User: The target is the F0F1 ATP synthase subunit epsilon from Peptacetobacter hominis: MKGGEIMRDSLHVKIMTPDRIFFEGESESVTVKTGGGDRQILLNRRPFSSKINPGIVKLKIDGKEKKLATAGGFINTEYKSVTIVTHYATWETEQA

The starting binder is a nanobody: EVQLVESGGGLVQAGGSLRLSCVASGIDLSRGPTAWYRQPPGNERDWVATIWGDDTDYADSVKGRFTVSRDNAKNTLYLQMNSLEPEDTATYYCWDFRERIWGQGTLVTVSS

Here is the predicted structure of the unmutated complex.
Amino acid sequence: MKGGEIMRDSLHVKIMTPDRIFFEGESESVTVKTGGGDRQILLNRRPFSSKINPGIVKLKIDGKEKKLATAGGFINTEYKSVTIVTHYATWETEQA
Amino acid sequence: EVQLVESGGGLVQAGGSLRLSCVASGIDLSRGPTAWYRQPPGNERDWVATIWGDDTDYADSVKGRFTVSRDNAKNTLYLQMNSLEPEDTATYYCWDFRERIWGQGTLVTVSS
Repeated sequence: MKGGEIMRDSLHVKIMTPDRIFFEGESESVTVKTGGGDRQILLNRRPFSSKINPGIVKLKIDGKEKKLATAGGFINTEYKSVTIVTHYATWETEQA
Repeated sequence: EVQLVESGGGLVQAGGSLRLSCVASGIDLSRGPTAWYRQPPGNERDWVATIWGDDTDYADSVKGRFTVSRDNAKNTLYLQMNSLEPEDTATYYCWDFRERIWGQGTLVTVSS
């Protein structure tokens, strides 16, 4: 058995655009850009909601950092989950 | 059954104002993100504005002219459109991110 899946000690993350669920899965953390700077969301932290600025959203999946660009939007967090709503998102492996 | 119903569209001269309404049933608009989109004739739907809780965000093309708001008692989303331009001509749609549903739309025509 793989330890990550058995542990179930990660955030359930949903990132939505109007045309689809861009990403839904588990992440150890989420980092977003807010008006007050970058903010990292971890498991079992106090819920909050905020507008997020355009820029990079960072996820930590299976110990690896994954990055996506968003056009900004909104974040809502609960103790075990994160929801991000944006009108545009793309993975940061894009070349020119 | 979740439904969104837009109203308030019509014909208006450039520089004028309109207020659109989106009445929701079967879902509480105060508890999740909802948005206005618009579809200009012959084009795809474009994002206009989003509201989630007390936070709002706008497309650059409408910022400063349009205001999205919500009346929780009436479970109704509003779009106040001021300083209308011919480029604002479109069918305007209400969208709910949780249920992933659209309303039927309301047509706004801005004449020069």

Where do they meet?

Reply: The site is mostly strands, plus loop residues such as P18 and H87. With both chains numbered sequentially, the binder's CDR2 lies against target K51, F74 and their neighbors, while CDR3 covers the stretch around M16 to R20. CDR1 touches target V85, and framework residues Y37 and W47 meet target P18 and H87. All structures here are computed models, and the binding outcomes are predictions drawn from them, not measurements.

User: Each trial changes the best design so far, the incumbent. Is W52Q likely to gain or lose affinity?

Reply: It is predicted to lose affinity. Binder W52, in CDR2, rests against target F74, I75, N76, T83 and V85. With glutamine there is no reliable pose, probably because a small polar side chain cannot cover that largely nonpolar patch.

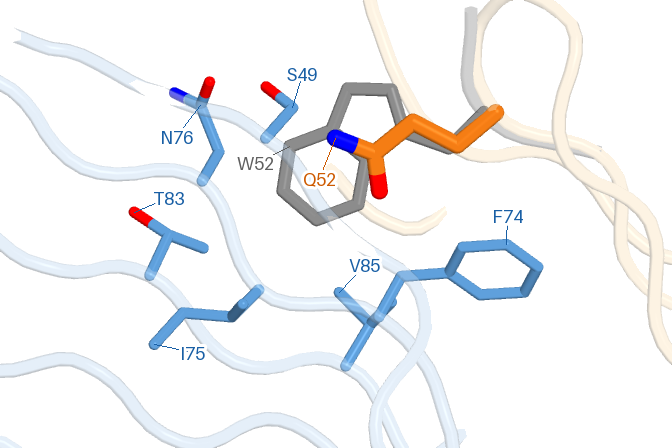
W52Q beside target F74, N76 and V85, with the old side chain gray, the new one orange and target residues blue. The close-ups each come from a single predicted structure, whose polar contacts are dashed; only those that persist from model to model count as bonds in the text.

User: Weaker or stronger: the binder with P33W?

Reply: Weaker, by prediction. Binder P33, in CDR1, touches target V85, and the tryptophan variant cannot be placed confidently. The bulky ring may not fit, or the loop may need proline's rigidity.

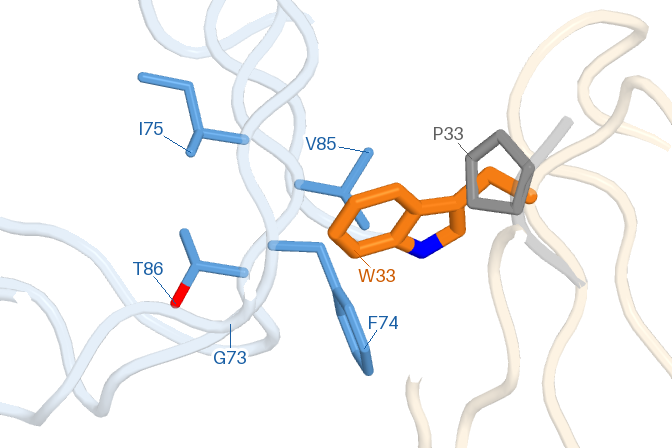
P33W, laid onto the incumbent's pose, near target F74 and V85.

User: How does D57E stack up against the incumbent?

Reply: Behind it in predicted binding. Binder D57, in CDR2, forms a salt bridge with target K51 and lies against K51 and F74. Glutamate keeps the charge, yet the pose becomes uncertain, suggesting that side-chain length matters too.

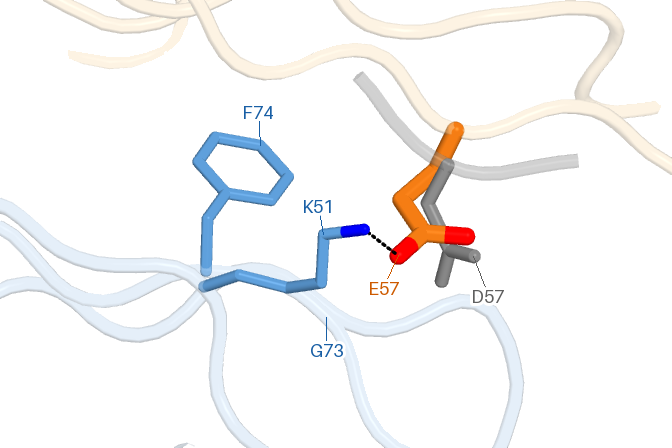
D57E near target K51 and F74.

User: Is T56S/F97L an upgrade?

Reply: No, a predicted downgrade. Binder T56, in CDR2, makes a backbone hydrogen bond to target K51, while F97, in CDR3, contacts target M16, P18 and V85. The variant has no dependable pose, and this trial cannot separate the two substitutions.

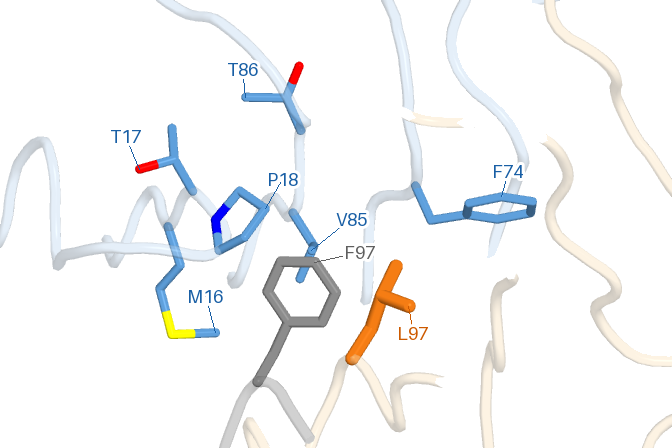
The F97L substitution of this pair, near target M16, P18 and V85.

User: Would F97L alone gain or lose affinity?

Reply: It is expected to lose affinity, again without a clear pose. Leucine is hydrophobic, but may lack the flat surface that phenylalanine offers target M16, P18 and V85. This substitution could account for the previous loss, leaving the effect of T56S unknown.

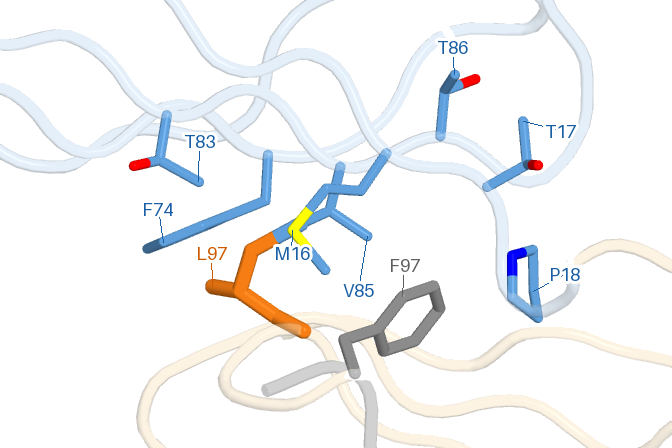
F97L near target M16, P18 and V85.

User: Does D55G make binding weaker or stronger?

Reply: Weaker in the model. Binder D55, in CDR2, leans on target F74. Glycine removes the side chain and adds flexibility, either of which might explain why no convincing pose emerges.

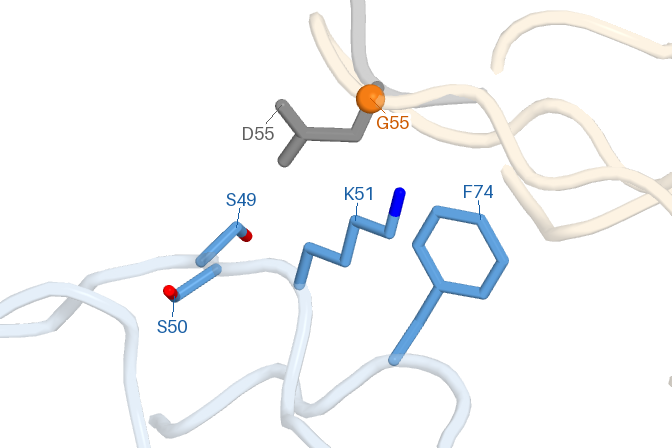
D55G, laid onto the incumbent's pose, near target S49, S50 and F74.

User: Where does P33L stand against the incumbent?

Reply: Behind it, as predicted. Leucine could in principle replace proline against target V85, but its placement is unreliable. Both larger residues tried here fare worse, pointing to limited room or a need for proline's backbone constraint.

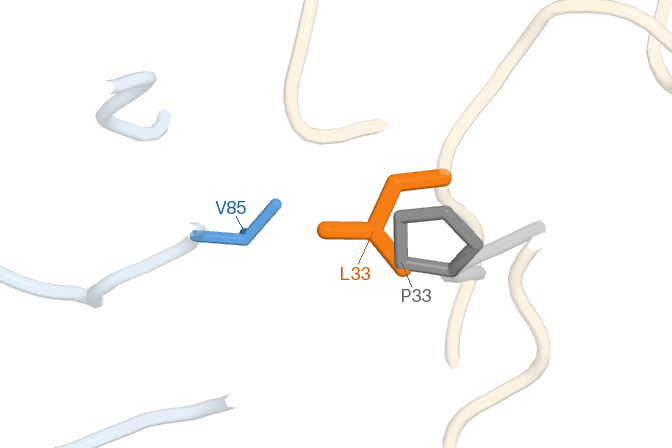
P33L beside target V85.

User: Would W52N be an upgrade?

Reply: No, a large predicted downgrade. Asparagine is shorter still than glutamine and likewise gives no trustworthy pose. Neither amide seems able to replace tryptophan's broad contact from target F74 across to V85.

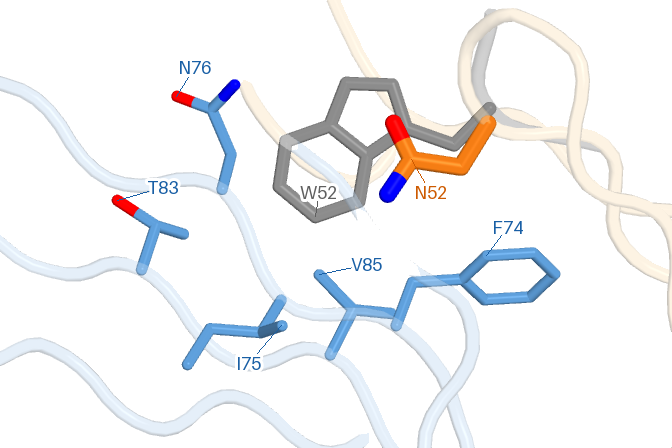
W52N, laid onto the incumbent's pose, near target F74, N76 and V85.

User: Assess whether T50S is likely to gain or lose affinity.

Reply: Likely to gain, by prediction, so T50S is carried forward. Threonine and serine at this CDR2 position both touch target F74, while binder R100 gains a hydrogen bond to the backbone of target P18. Dropping a methyl group may let the binder settle differently, though the local contacts do not explain the gain.

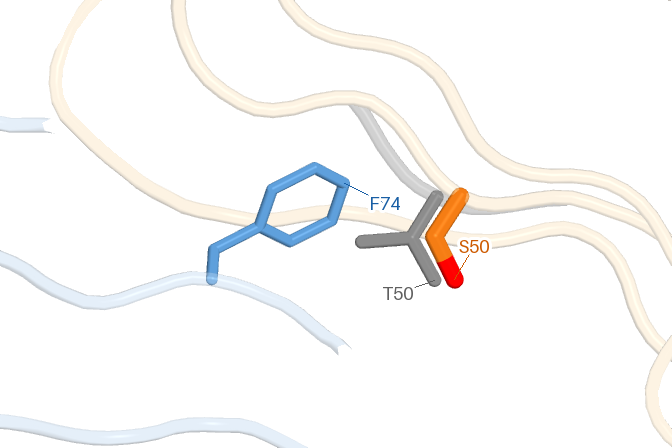
T50S beside target F74.

User: Weaker or stronger with I51L?

Reply: Predicted weaker than the new incumbent. Binder I51, in CDR2, only grazes target F74, as does leucine. The contacts offer no explanation, although isoleucine may help support the loop.

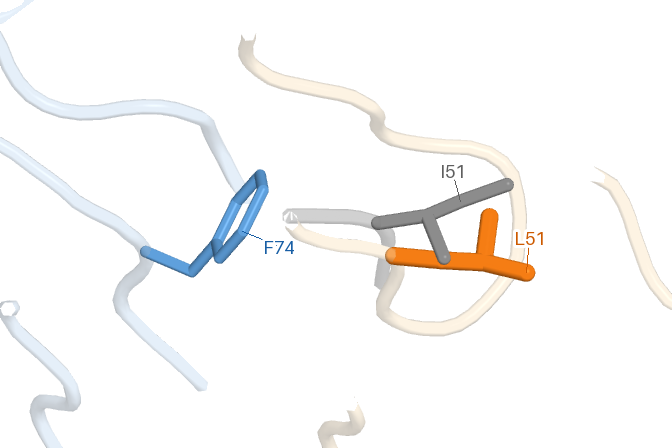
I51L near target F74.

User: How does I51V compare with the incumbent?

Reply: Far behind in computed binding. Valine keeps isoleucine's branching but is a carbon smaller, and the pose is no longer dependable. Since binder I51 hardly meets the target, both results suggest that its exact shape matters within the nanobody.

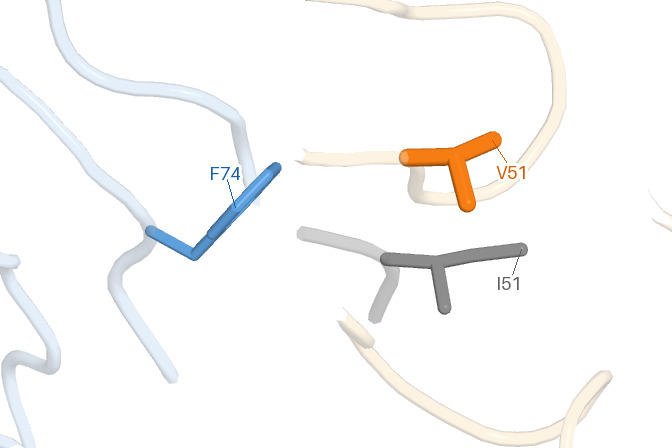
I51V near target F74.

User: Is D55M an upgrade?

Reply: Yes, a large predicted upgrade, and it joins T50S in the incumbent. Where aspartate touches only target F74, methionine also reaches S49 and S50. A longer, uncharged side chain probably suits the surface beside that aromatic ring. The gain comes even though binder R100 loses its hydrogen bond to the backbone of target D19.

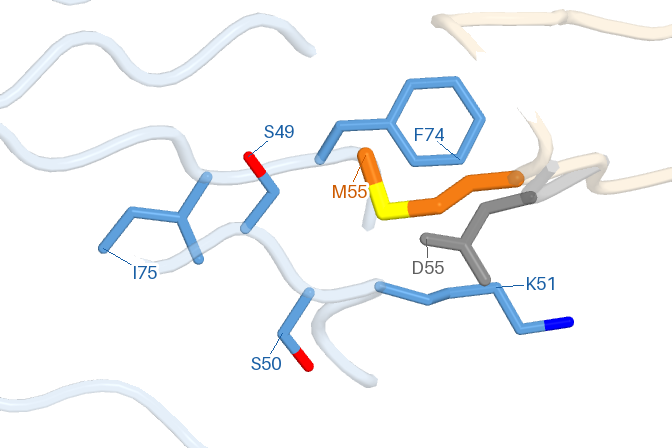
D55M near target S49, S50 and F74.

User: Is affinity likely to rise or fall with F97Y?

Reply: It is predicted to rise, and F97Y is kept. In the incumbent, binder F97 contacts target M16 and V85. Tyrosine retains both, adds T17 and P18, and hydrogen-bonds to the backbone of T86. The ring appears to preserve the packing while its hydroxyl supplies a polar anchor.

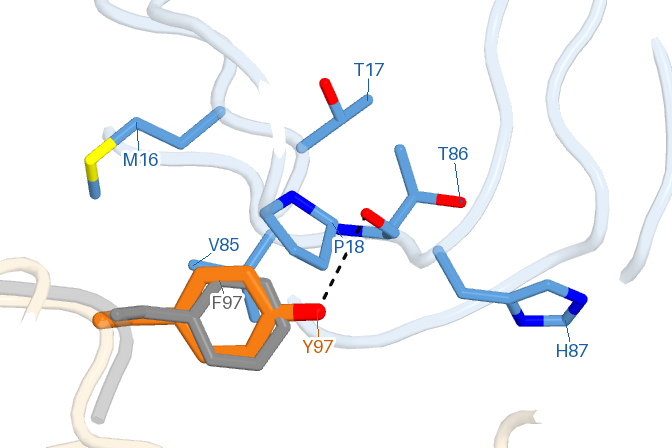
F97Y near target M16, T17, P18, V85 and T86.

User: Weaker or stronger: the binder with W52F?

Reply: Much weaker, the prediction says. Phenylalanine keeps target F74 and N76 but gives up tryptophan's contacts with T83 and V85, and binder Y97 loses its hydrogen bond to target T86. Aromatic character alone seems insufficient, with the larger double ring needed to span the patch.

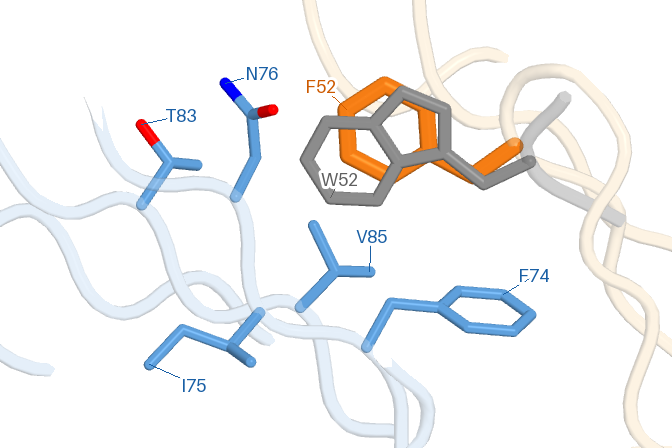
W52F near target F74, N76, T83 and V85.

User: How does Y97Q stack up against the incumbent?

Reply: Far behind on predicted binding. Glutamine still touches target M16 and V85, but loses T17, P18 and the hydrogen bond to T86. Together with the leucine result, this suggests that the position needs an aromatic ring.

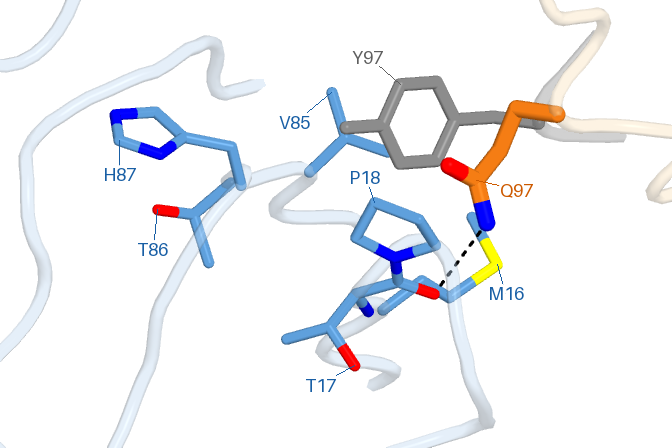
Y97Q near target M16, P18, V85 and T86.

User: Is S30D/R100M an upgrade?

Reply: Yes, a predicted upgrade, and both substitutions are kept. Binder position 30, in CDR1, has no lasting target contact before or after. In CDR3, R100 hydrogen-bonds to the backbone of target T17, P18 and R20 and lies against R20 and I21. Methionine gives up those bonds but contacts M16, D19, R20 and I21, while binder framework residue W102 gains packing and a hydrogen bond with target D19. Nonpolar contact and removal of a positive charge beside target R20 may help, but neither substitution is tested alone.

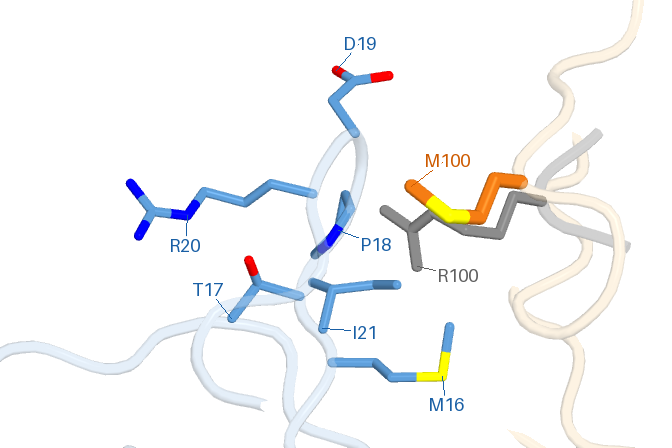
The R100M substitution of this pair, near target M16, D19, R20 and I21.

User: Which design is best overall?

Reply: The one with S30D/T50S/D55M/F97Y/R100M, which has a confidently modeled interface and far better predicted binding than the start: EVQLVESGGGLVQAGGSLRLSCVASGIDLDRGPTAWYRQPPGNERDWVASIWGDMTDYADSVKGRFTVSRDNAKNTLYLQMNSLEPEDTATYYCWDYREMIWGQGTLVTVSS

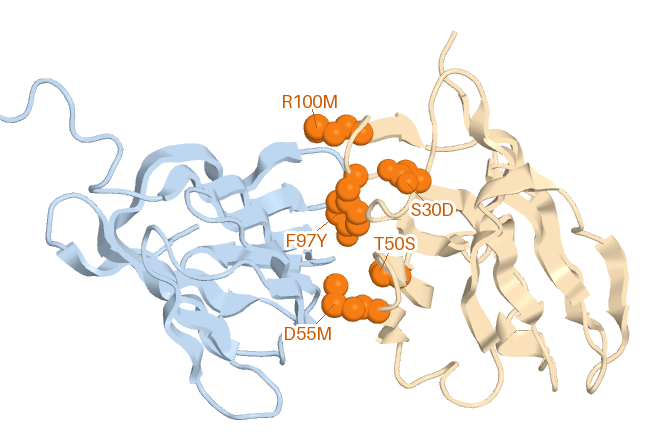
The final complex, with the target pale blue, the binder pale orange and side chains that differ from the start as orange spheres.

User: What does this target want from a binder?

Reply: The predictions favor broad packing around target F74, V85 and M16, with a few well-placed polar bonds. On the binder, that means tryptophan at 52 to span F74 to V85, methionine at 55 to reach S49 and S50, and tyrosine at 97 to cover M16 and V85 while bonding to the T86 backbone. Serine is preferred over threonine at 50, and aspartate over glutamate at 57, opposite target K51. Methionine at 100 looks suited to the M16 to I21 stretch, though its support comes only alongside S30D.

The predictions weigh against smaller residues at binder position 52, nonaromatic ones at 97, glycine at 55 and bulky replacements for P33. Even conservative substitutions of binder I51 are disfavored, despite how little it touches the target.